The target is a helix-turn-helix transcriptional regulator from Clostridium.

Target sequence: MFSNLKTLRIDNSISVDQMKDLLGLKTKAAYYKKESGSVKFTLHEAKKISDFFKLSIEQIFFDSHVPNKNYNTII

Starting nanobody binder, numbered sequentially: QVQLQESGGGLVQTGGSLRLSCKASGRTLRPIAMAWSRQAPGKQREFVASIGWILGQTYYSGSVKGRFTVSRDNAKETVYLQMNDLKPEDSAVYYCAARVHVFSGGRIVRALYWGRGTQVTVSS

In silico complex, binder last:
Amino acid sequence: MFSNLKTLRIDNSISVDQMKDLLGLKTKAAYYKKESGSVKFTLHEAKKISDFFKLSIEQIFFDSHVPNKNYNTII
Amino acid sequence: QVQLQESGGGLVQTGGSLRLSCKASGRTLRPIAMAWSRQAPGKQREFVASIGWILGQTYYSGSVKGRFTVSRDNAKETVYLQMNDLKPEDSAVYYCAARVHVFSGGRIVRALYWGRGTQVTVSS
């Protein structure tokens, strides 16, 4: 469930083949399993994606449906 | 916030050439794509050409294909429109547009920005 990653890939017209090749994966299915969250990315894979899109790992992989700042009593 | 500034418009004779530029400034995220549209008096704004930011893929309307070329310089954050073999029907205000990613609550959303436009007039 890496929604930001999927949006970045689709909106920039980047194929799954290009993503597979970027990460050195053998199959498109291997990439889809990682993008869906069924299989974990390695740190090296996350860095390659971060460098490719020129966005932080946090921006790409750590999307939040609600960044609840009401926990400010926590901060 | 993205601000777009077009330049390079003017008066040119039929068969002539112009090169338009659009410089992006004030942005916090990379564009997805940049595009040119145009609007002639009494007509709706129409798509002219676009270029993807990462892969550089280009698209053209049928009316300009083969005559116009869109290109980009990512280091200068500038897109260009080379217009060759200009015709009176190409006379219009040409607008630059940028589609960008913006973060909202940790999610990527899309935003569209327009420039103020530059006049191109092609005389007979």

Nothing here is measured in a lab: all structures and outcomes are computed predictions.

In round 1, binder R30 (CDR1) rests against target K54, while H101 (CDR3) contacts target L8 and hydrogen-bonds to target D11. May I ask whether R30N with H101F reduces the binder's hold?

Prediction: Yes, the modelled hold is greatly reduced, and no reliable pose emerges. Phenylalanine cannot supply histidine's hydrogen bond, a plausible cause. The starting design remains the reference, the best so far.

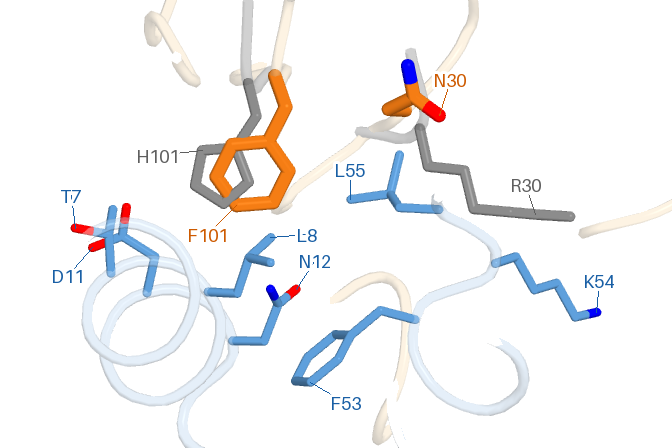
H101F and R30N on the earlier pose near target D11 and K54, with old side chains gray, new ones orange and target residues blue. In every panel, a dashed line is a polar contact in that particular model; some don't hold up in repeat predictions, and the text doesn't count them.

Binder L55 (CDR2) lies against target I14, and H101 bonds to target D11. True or false: L55I with H101K would outperform the reference.

Prediction: False, it would fall far behind, with its placement uncertain. Lysine complements aspartate's charge but may lack the ring shape this spot needs. Neither mutation stays.

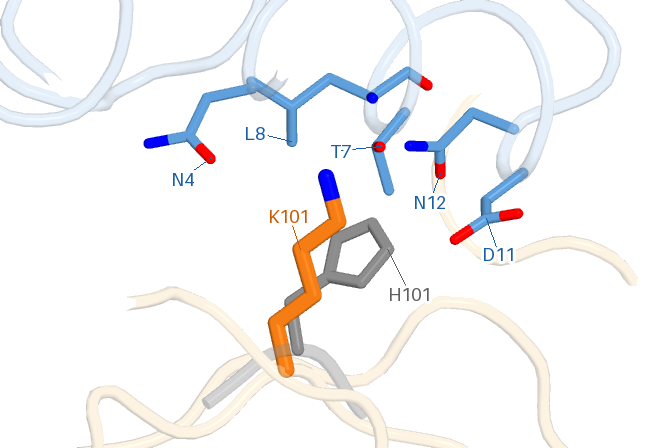
H101K on the earlier pose, near target L8 and D11.

Binder R30 meets target K54. I108 (CDR3) nestles against target N4, T7 and L8, its backbone bonding to N4. Would R30Q with I108T tighten or loosen the grip?

Prediction: Loosen it, leaving no dependable pose. Threonine, smaller and more polar, may cover that helix poorly. The reference stands.

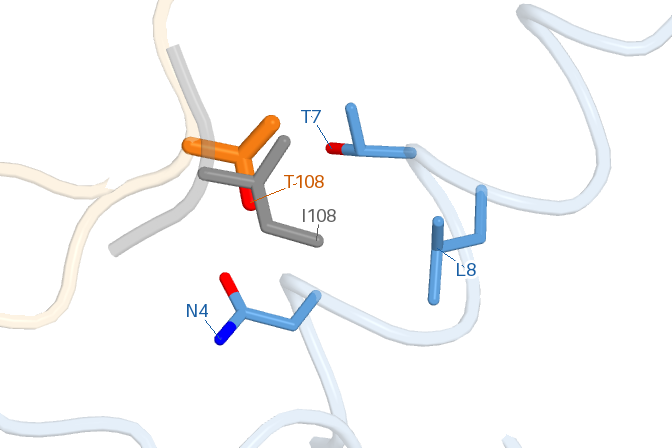
I108T on the earlier pose, near target N4, T7 and L8.

In CDR3, F103 leans on target L55 and Q59, and R107 grazes target N4 and S64. What's the likely effect of F103Y with R107S?

Prediction: Likely a loss in binding, so both are dropped. Y103 keeps only Q59, S107 makes glancing contacts, and binder I108 leaves target T7. The added hydroxyl or the missing arginine could be responsible.

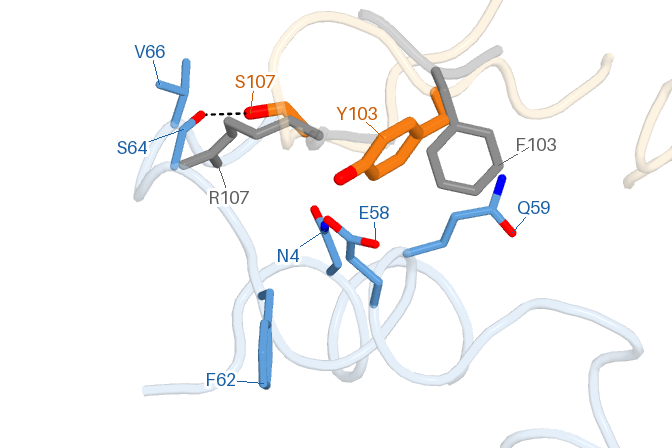
F103Y and R107S near target Q59 and S64, with the old binder overlaid on the new pose.

Binder Q57 (CDR2) brushes target N12 and S13, and F103 contacts target L55 and Q59. How do Q57R and F103L affect affinity?

Prediction: No discernible effect is expected, so the reference stays. The pose shifts: R57 skims target S13, L103 skims target Q59, and binder I108 loses target T7. An aromatic ring at 103 seems dispensable.

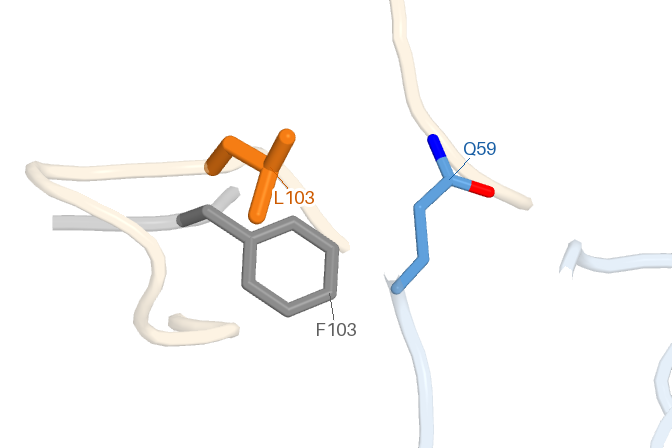
F103L near target Q59, with the old binder overlaid on the new pose.

In CDR2, I54 fits against target N12, I14, F52 and F53, and L55 against target I14. Would I54M with L55S make a stronger or weaker candidate?

Prediction: Weaker, it seems, and it is discarded. M54 retains all but I14, while S55 only grazes target N12. Uncovering hydrophobic I14 from both positions may be the cost.

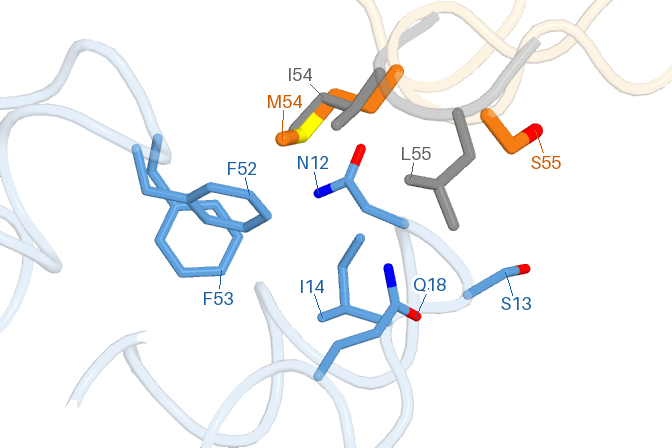
I54M and L55S near target N12, I14, F52 and F53.

Binder R30 touches target K54, and binder L55 touches target I14. Does R30Q with L55I reduce the hold?

Prediction: No, the modelled hold is about the same, as a result of which the reference stays. Q30 bonds to the backbone of target F53 and contacts target L55, while I55 still covers I14. This tolerance points to H101K and I108T as the likelier problems in rounds 2 and 3.

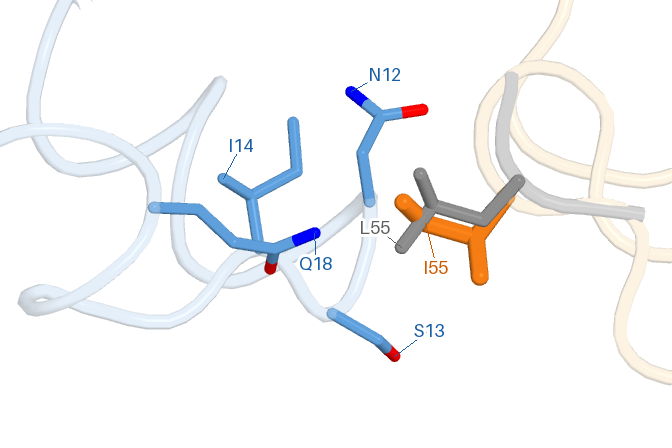
L55I near target I14.

Binder I32 (CDR1) sits against target D11, and F103 against target L55 and Q59. True or false: I32M with F103Q would outperform the reference.

Prediction: False, it would badly underperform, with no trustworthy pose. Polar glutamine may suit the leucine patch poorly, or methionine may fit less snugly. Both are dropped.

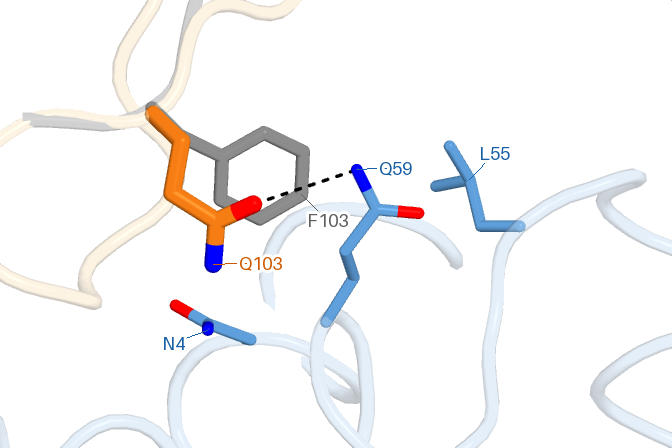
F103Q near target L55 and Q59.

Binder R30 borders target K54, and F103 borders target L55 and Q59. Would R30Y with F103E tighten or loosen the grip?

Prediction: Loosen it sharply, so the reference stands. The pose is unresolved, but a charge beside the target's leucine would plausibly be costly, echoing round 8.

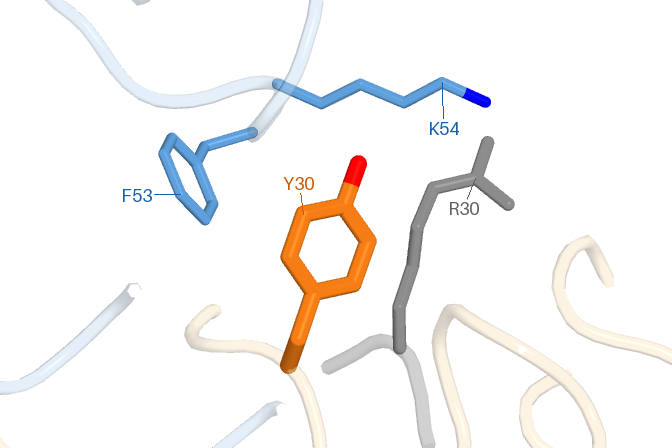
R30Y near target F53 and K54.

Neither binder A33 (CDR1) nor S104 (CDR3) contacts the target consistently. What's the likely effect of A33S with S104I?

Prediction: Likely a gain in binding, and this becomes the reference. Neither new residue makes steady contact, so the contacts leave the gain unexplained.

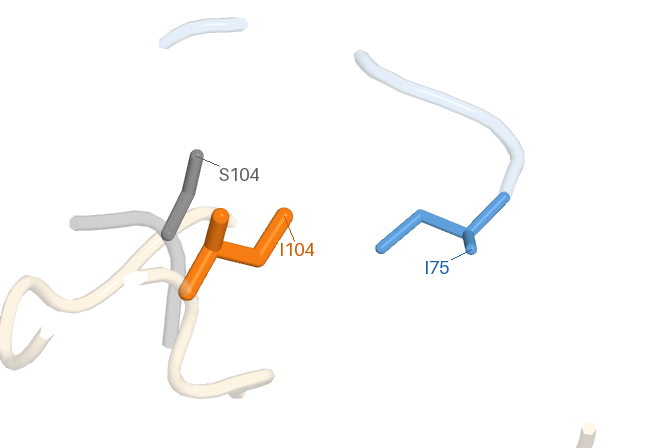
S104I near target I75, with the old binder overlaid on the new pose.

In CDR3, R110 forms a salt bridge with target D11, while Y113 has no lasting contact. How do R110Y and Y113F affect affinity?

Prediction: Computed affinity decreases, and both are dropped. Y110 merely brushes target D11 and I74, and F113 stays clear. Trading a charge partner for a bulky neutral ring may contribute.

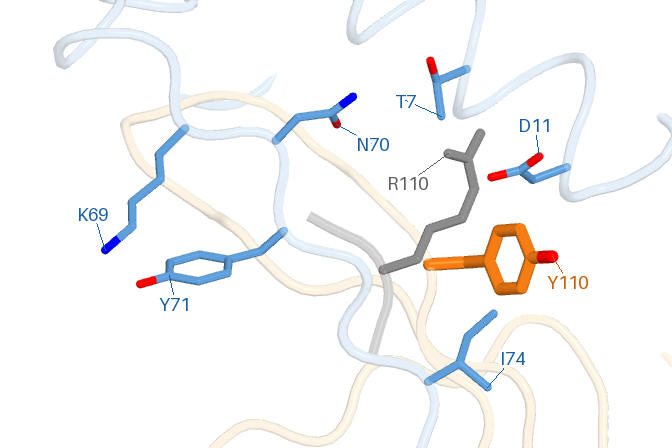
R110Y near target D11 and I74.

In CDR3, the backbone of G105 bonds to target S64, while L112 has no regular partner. Would G105P with L112Y be a stronger or weaker candidate?

Prediction: Weaker, it seems, so the reference stays. P105 grazes target S64 and V66, and Y112 remains uninvolved. Binder R99 gains a salt bridge to target D11, but G106 and I108 lose their backbone bonds to target N4. Rigid proline may distort the loop.

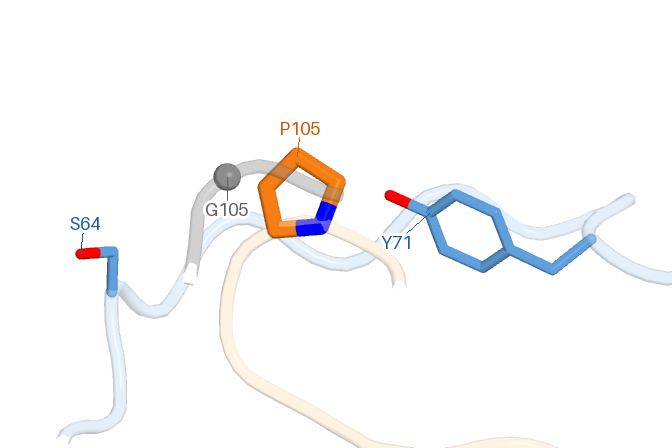
G105P near target S64.

Binder R30 rests on target K54, and F103 on target L55 and Q59. If I may ask, does R30S with F103L reduce the hold?

Prediction: No, the modelled hold becomes firmer, giving a new reference. Both new residues touch only lightly and binder I108 loses target T7, but binder L29 now settles against target L55. The smaller side chains may make room for it.

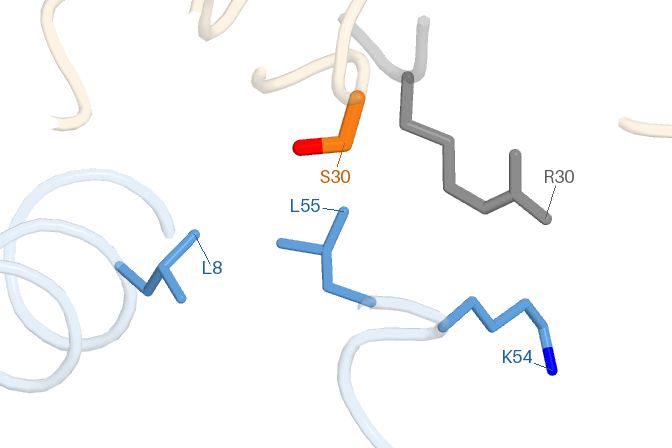
R30S near target L8, K54 and L55.

Binder R99 (CDR3) has no steady contact, while H101 engages target L8 and D11. True or false: R99I with H101P would outperform the reference.

Prediction: False, it would do far worse, without a credible pose. Proline removes the hydrogen-bonding side chain and may bend CDR3, though R99I could contribute. Neither stays.

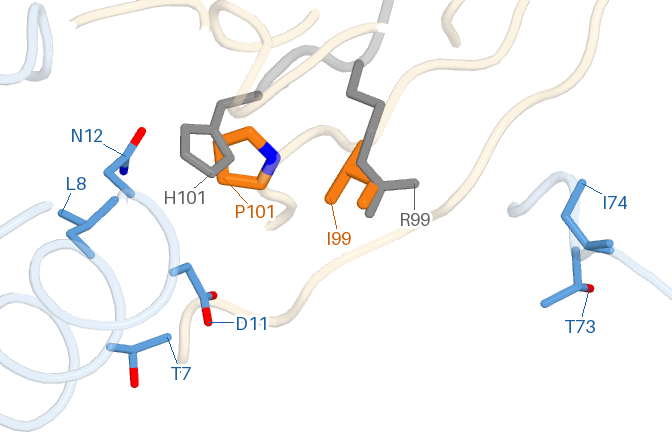
H101P and R99I near target L8 and D11.

Binder L55 covers target I14, and R110 pairs with target D11. Would L55W with R110A tighten or loosen the grip?

Prediction: Neither, likely, so the reference stands. W55 spreads across target I14, Q18 and F52 and bonds to the backbone of target N12. A110 scarcely reaches D11, and binder I54 loses I14. Tryptophan may offset the lost salt bridge, or that bridge may be dispensable.

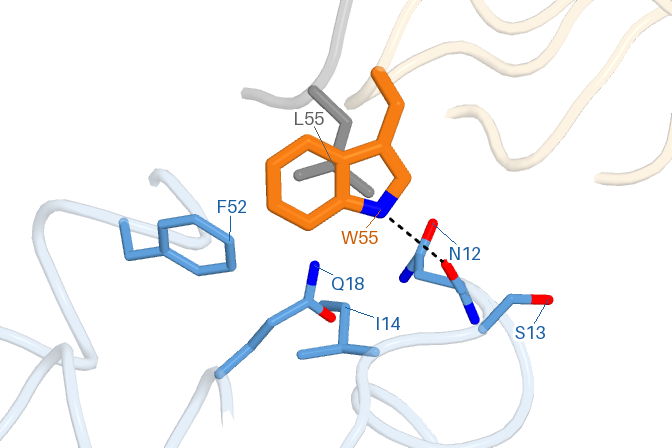
L55W near target N12, I14, Q18 and F52.

In CDR1, L29 presses on target L55, and S30 skims target L8 and L55. What's the likely effect of L29F with S30Y?

Prediction: Likely a loss in binding, and both are dropped. F29 disengages, Y30 takes over target L55, and binder L103 gains target Q59. These contacts apparently cannot replace leucine's fit.

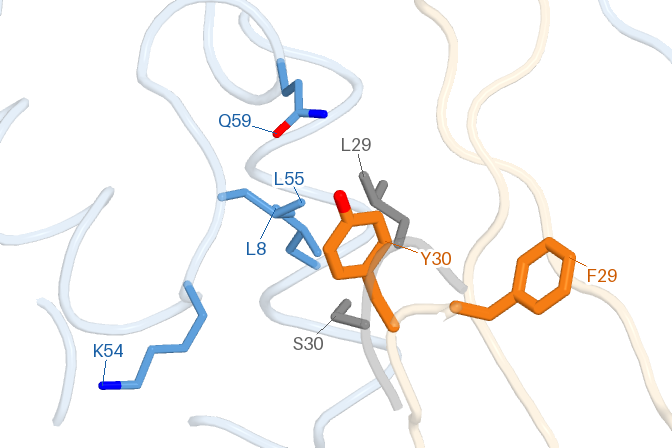
S30Y and L29F near target L55 and Q59.

Binder L29 contacts target L55, and I32 contacts target D11. How do L29I and I32D affect affinity?

Prediction: Computed affinity decreases steeply, so the reference stays. I29 only grazes target L55 and Q59, and D32 probably repels nearby D11. Binder R110 gains a bond to D11's backbone, but H101 loses its packing there and I54 leaves target I14.

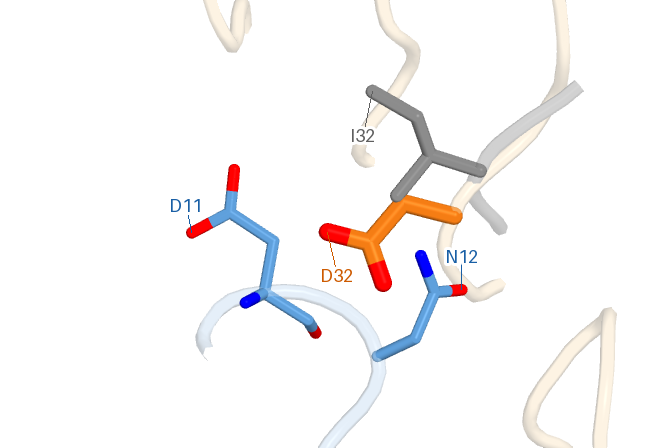
I32D near target D11 and N12.

Binder L29 lies on target L55, while R107 brushes target N4, D63 and P67. Would L29S with R107T be a stronger or weaker candidate?

Prediction: Much weaker, it seems, and it is discarded. S29 loses steady contact, and T107 just skims N4. Losing the leucine's hydrophobic contact is a likely reason, though arginine's charge near D63 may also matter.

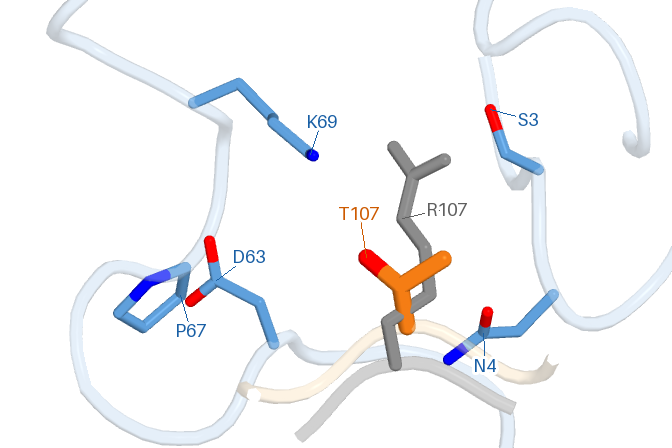
R107T near target N4, D63 and P67.

Binder P31 (CDR1) grazes target N12, and G52 (CDR2) has no consistent contact. Does P31I with G52L reduce the hold?

Prediction: No, the modelled hold becomes firmer, and this becomes the reference. I31 still grazes N12, L52 brushes target S13, and binder I54 loses target I14. These contacts do not explain the gain.

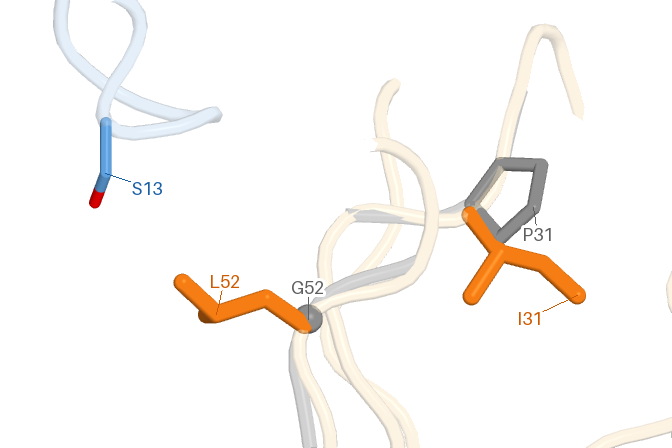
P31I and G52L near target S13.

The best design carries R30S, P31I, A33S, G52L, F103L and S104I, and is predicted to bind far better than the start, with a confidently modelled interface.

Final sequence: QVQLQESGGGLVQTGGSLRLSCKASGRTLSIISMAWSRQAPGKQREFVASILWILGQTYYSGSVKGRFTVSRDNAKETVYLQMNDLKPEDSAVYYCAARVHVLIGGRIVRALYWGRGTQVTVSS

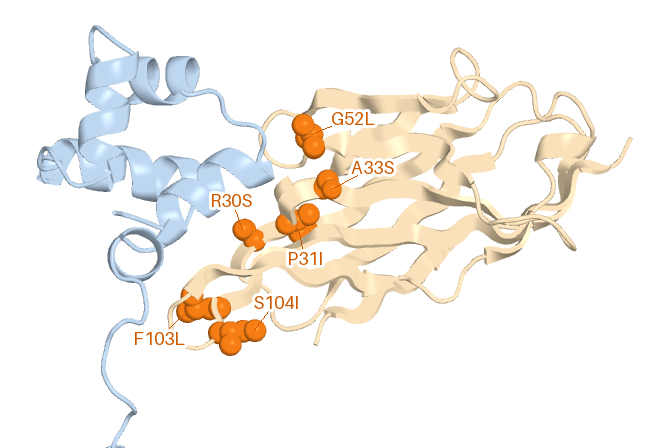
The final complex, with the target pale blue, the binder pale orange and changed side chains as orange spheres.

What does this target want from a binder? The predictions favor surrounding target D11 with binder H101, I32 and, less certainly, R110. They favor hydrophobic side chains along the neighbouring surface: binder L29 on target L55, I54 on target F52 and F53, leucine or a similarly nonpolar residue at 55 on target I14, and I108 on target L8. A flexible G105 may help the backbones of G106 and I108 bond to target N4. Serine at 30 with leucine at 103 also fares well.

The predictions argue against replacing H101 or L29, placing an acid beside target D11, putting polar residues at 103 or 108, and introducing proline at 105. Because mutations come in pairs, each individual preference remains an inference.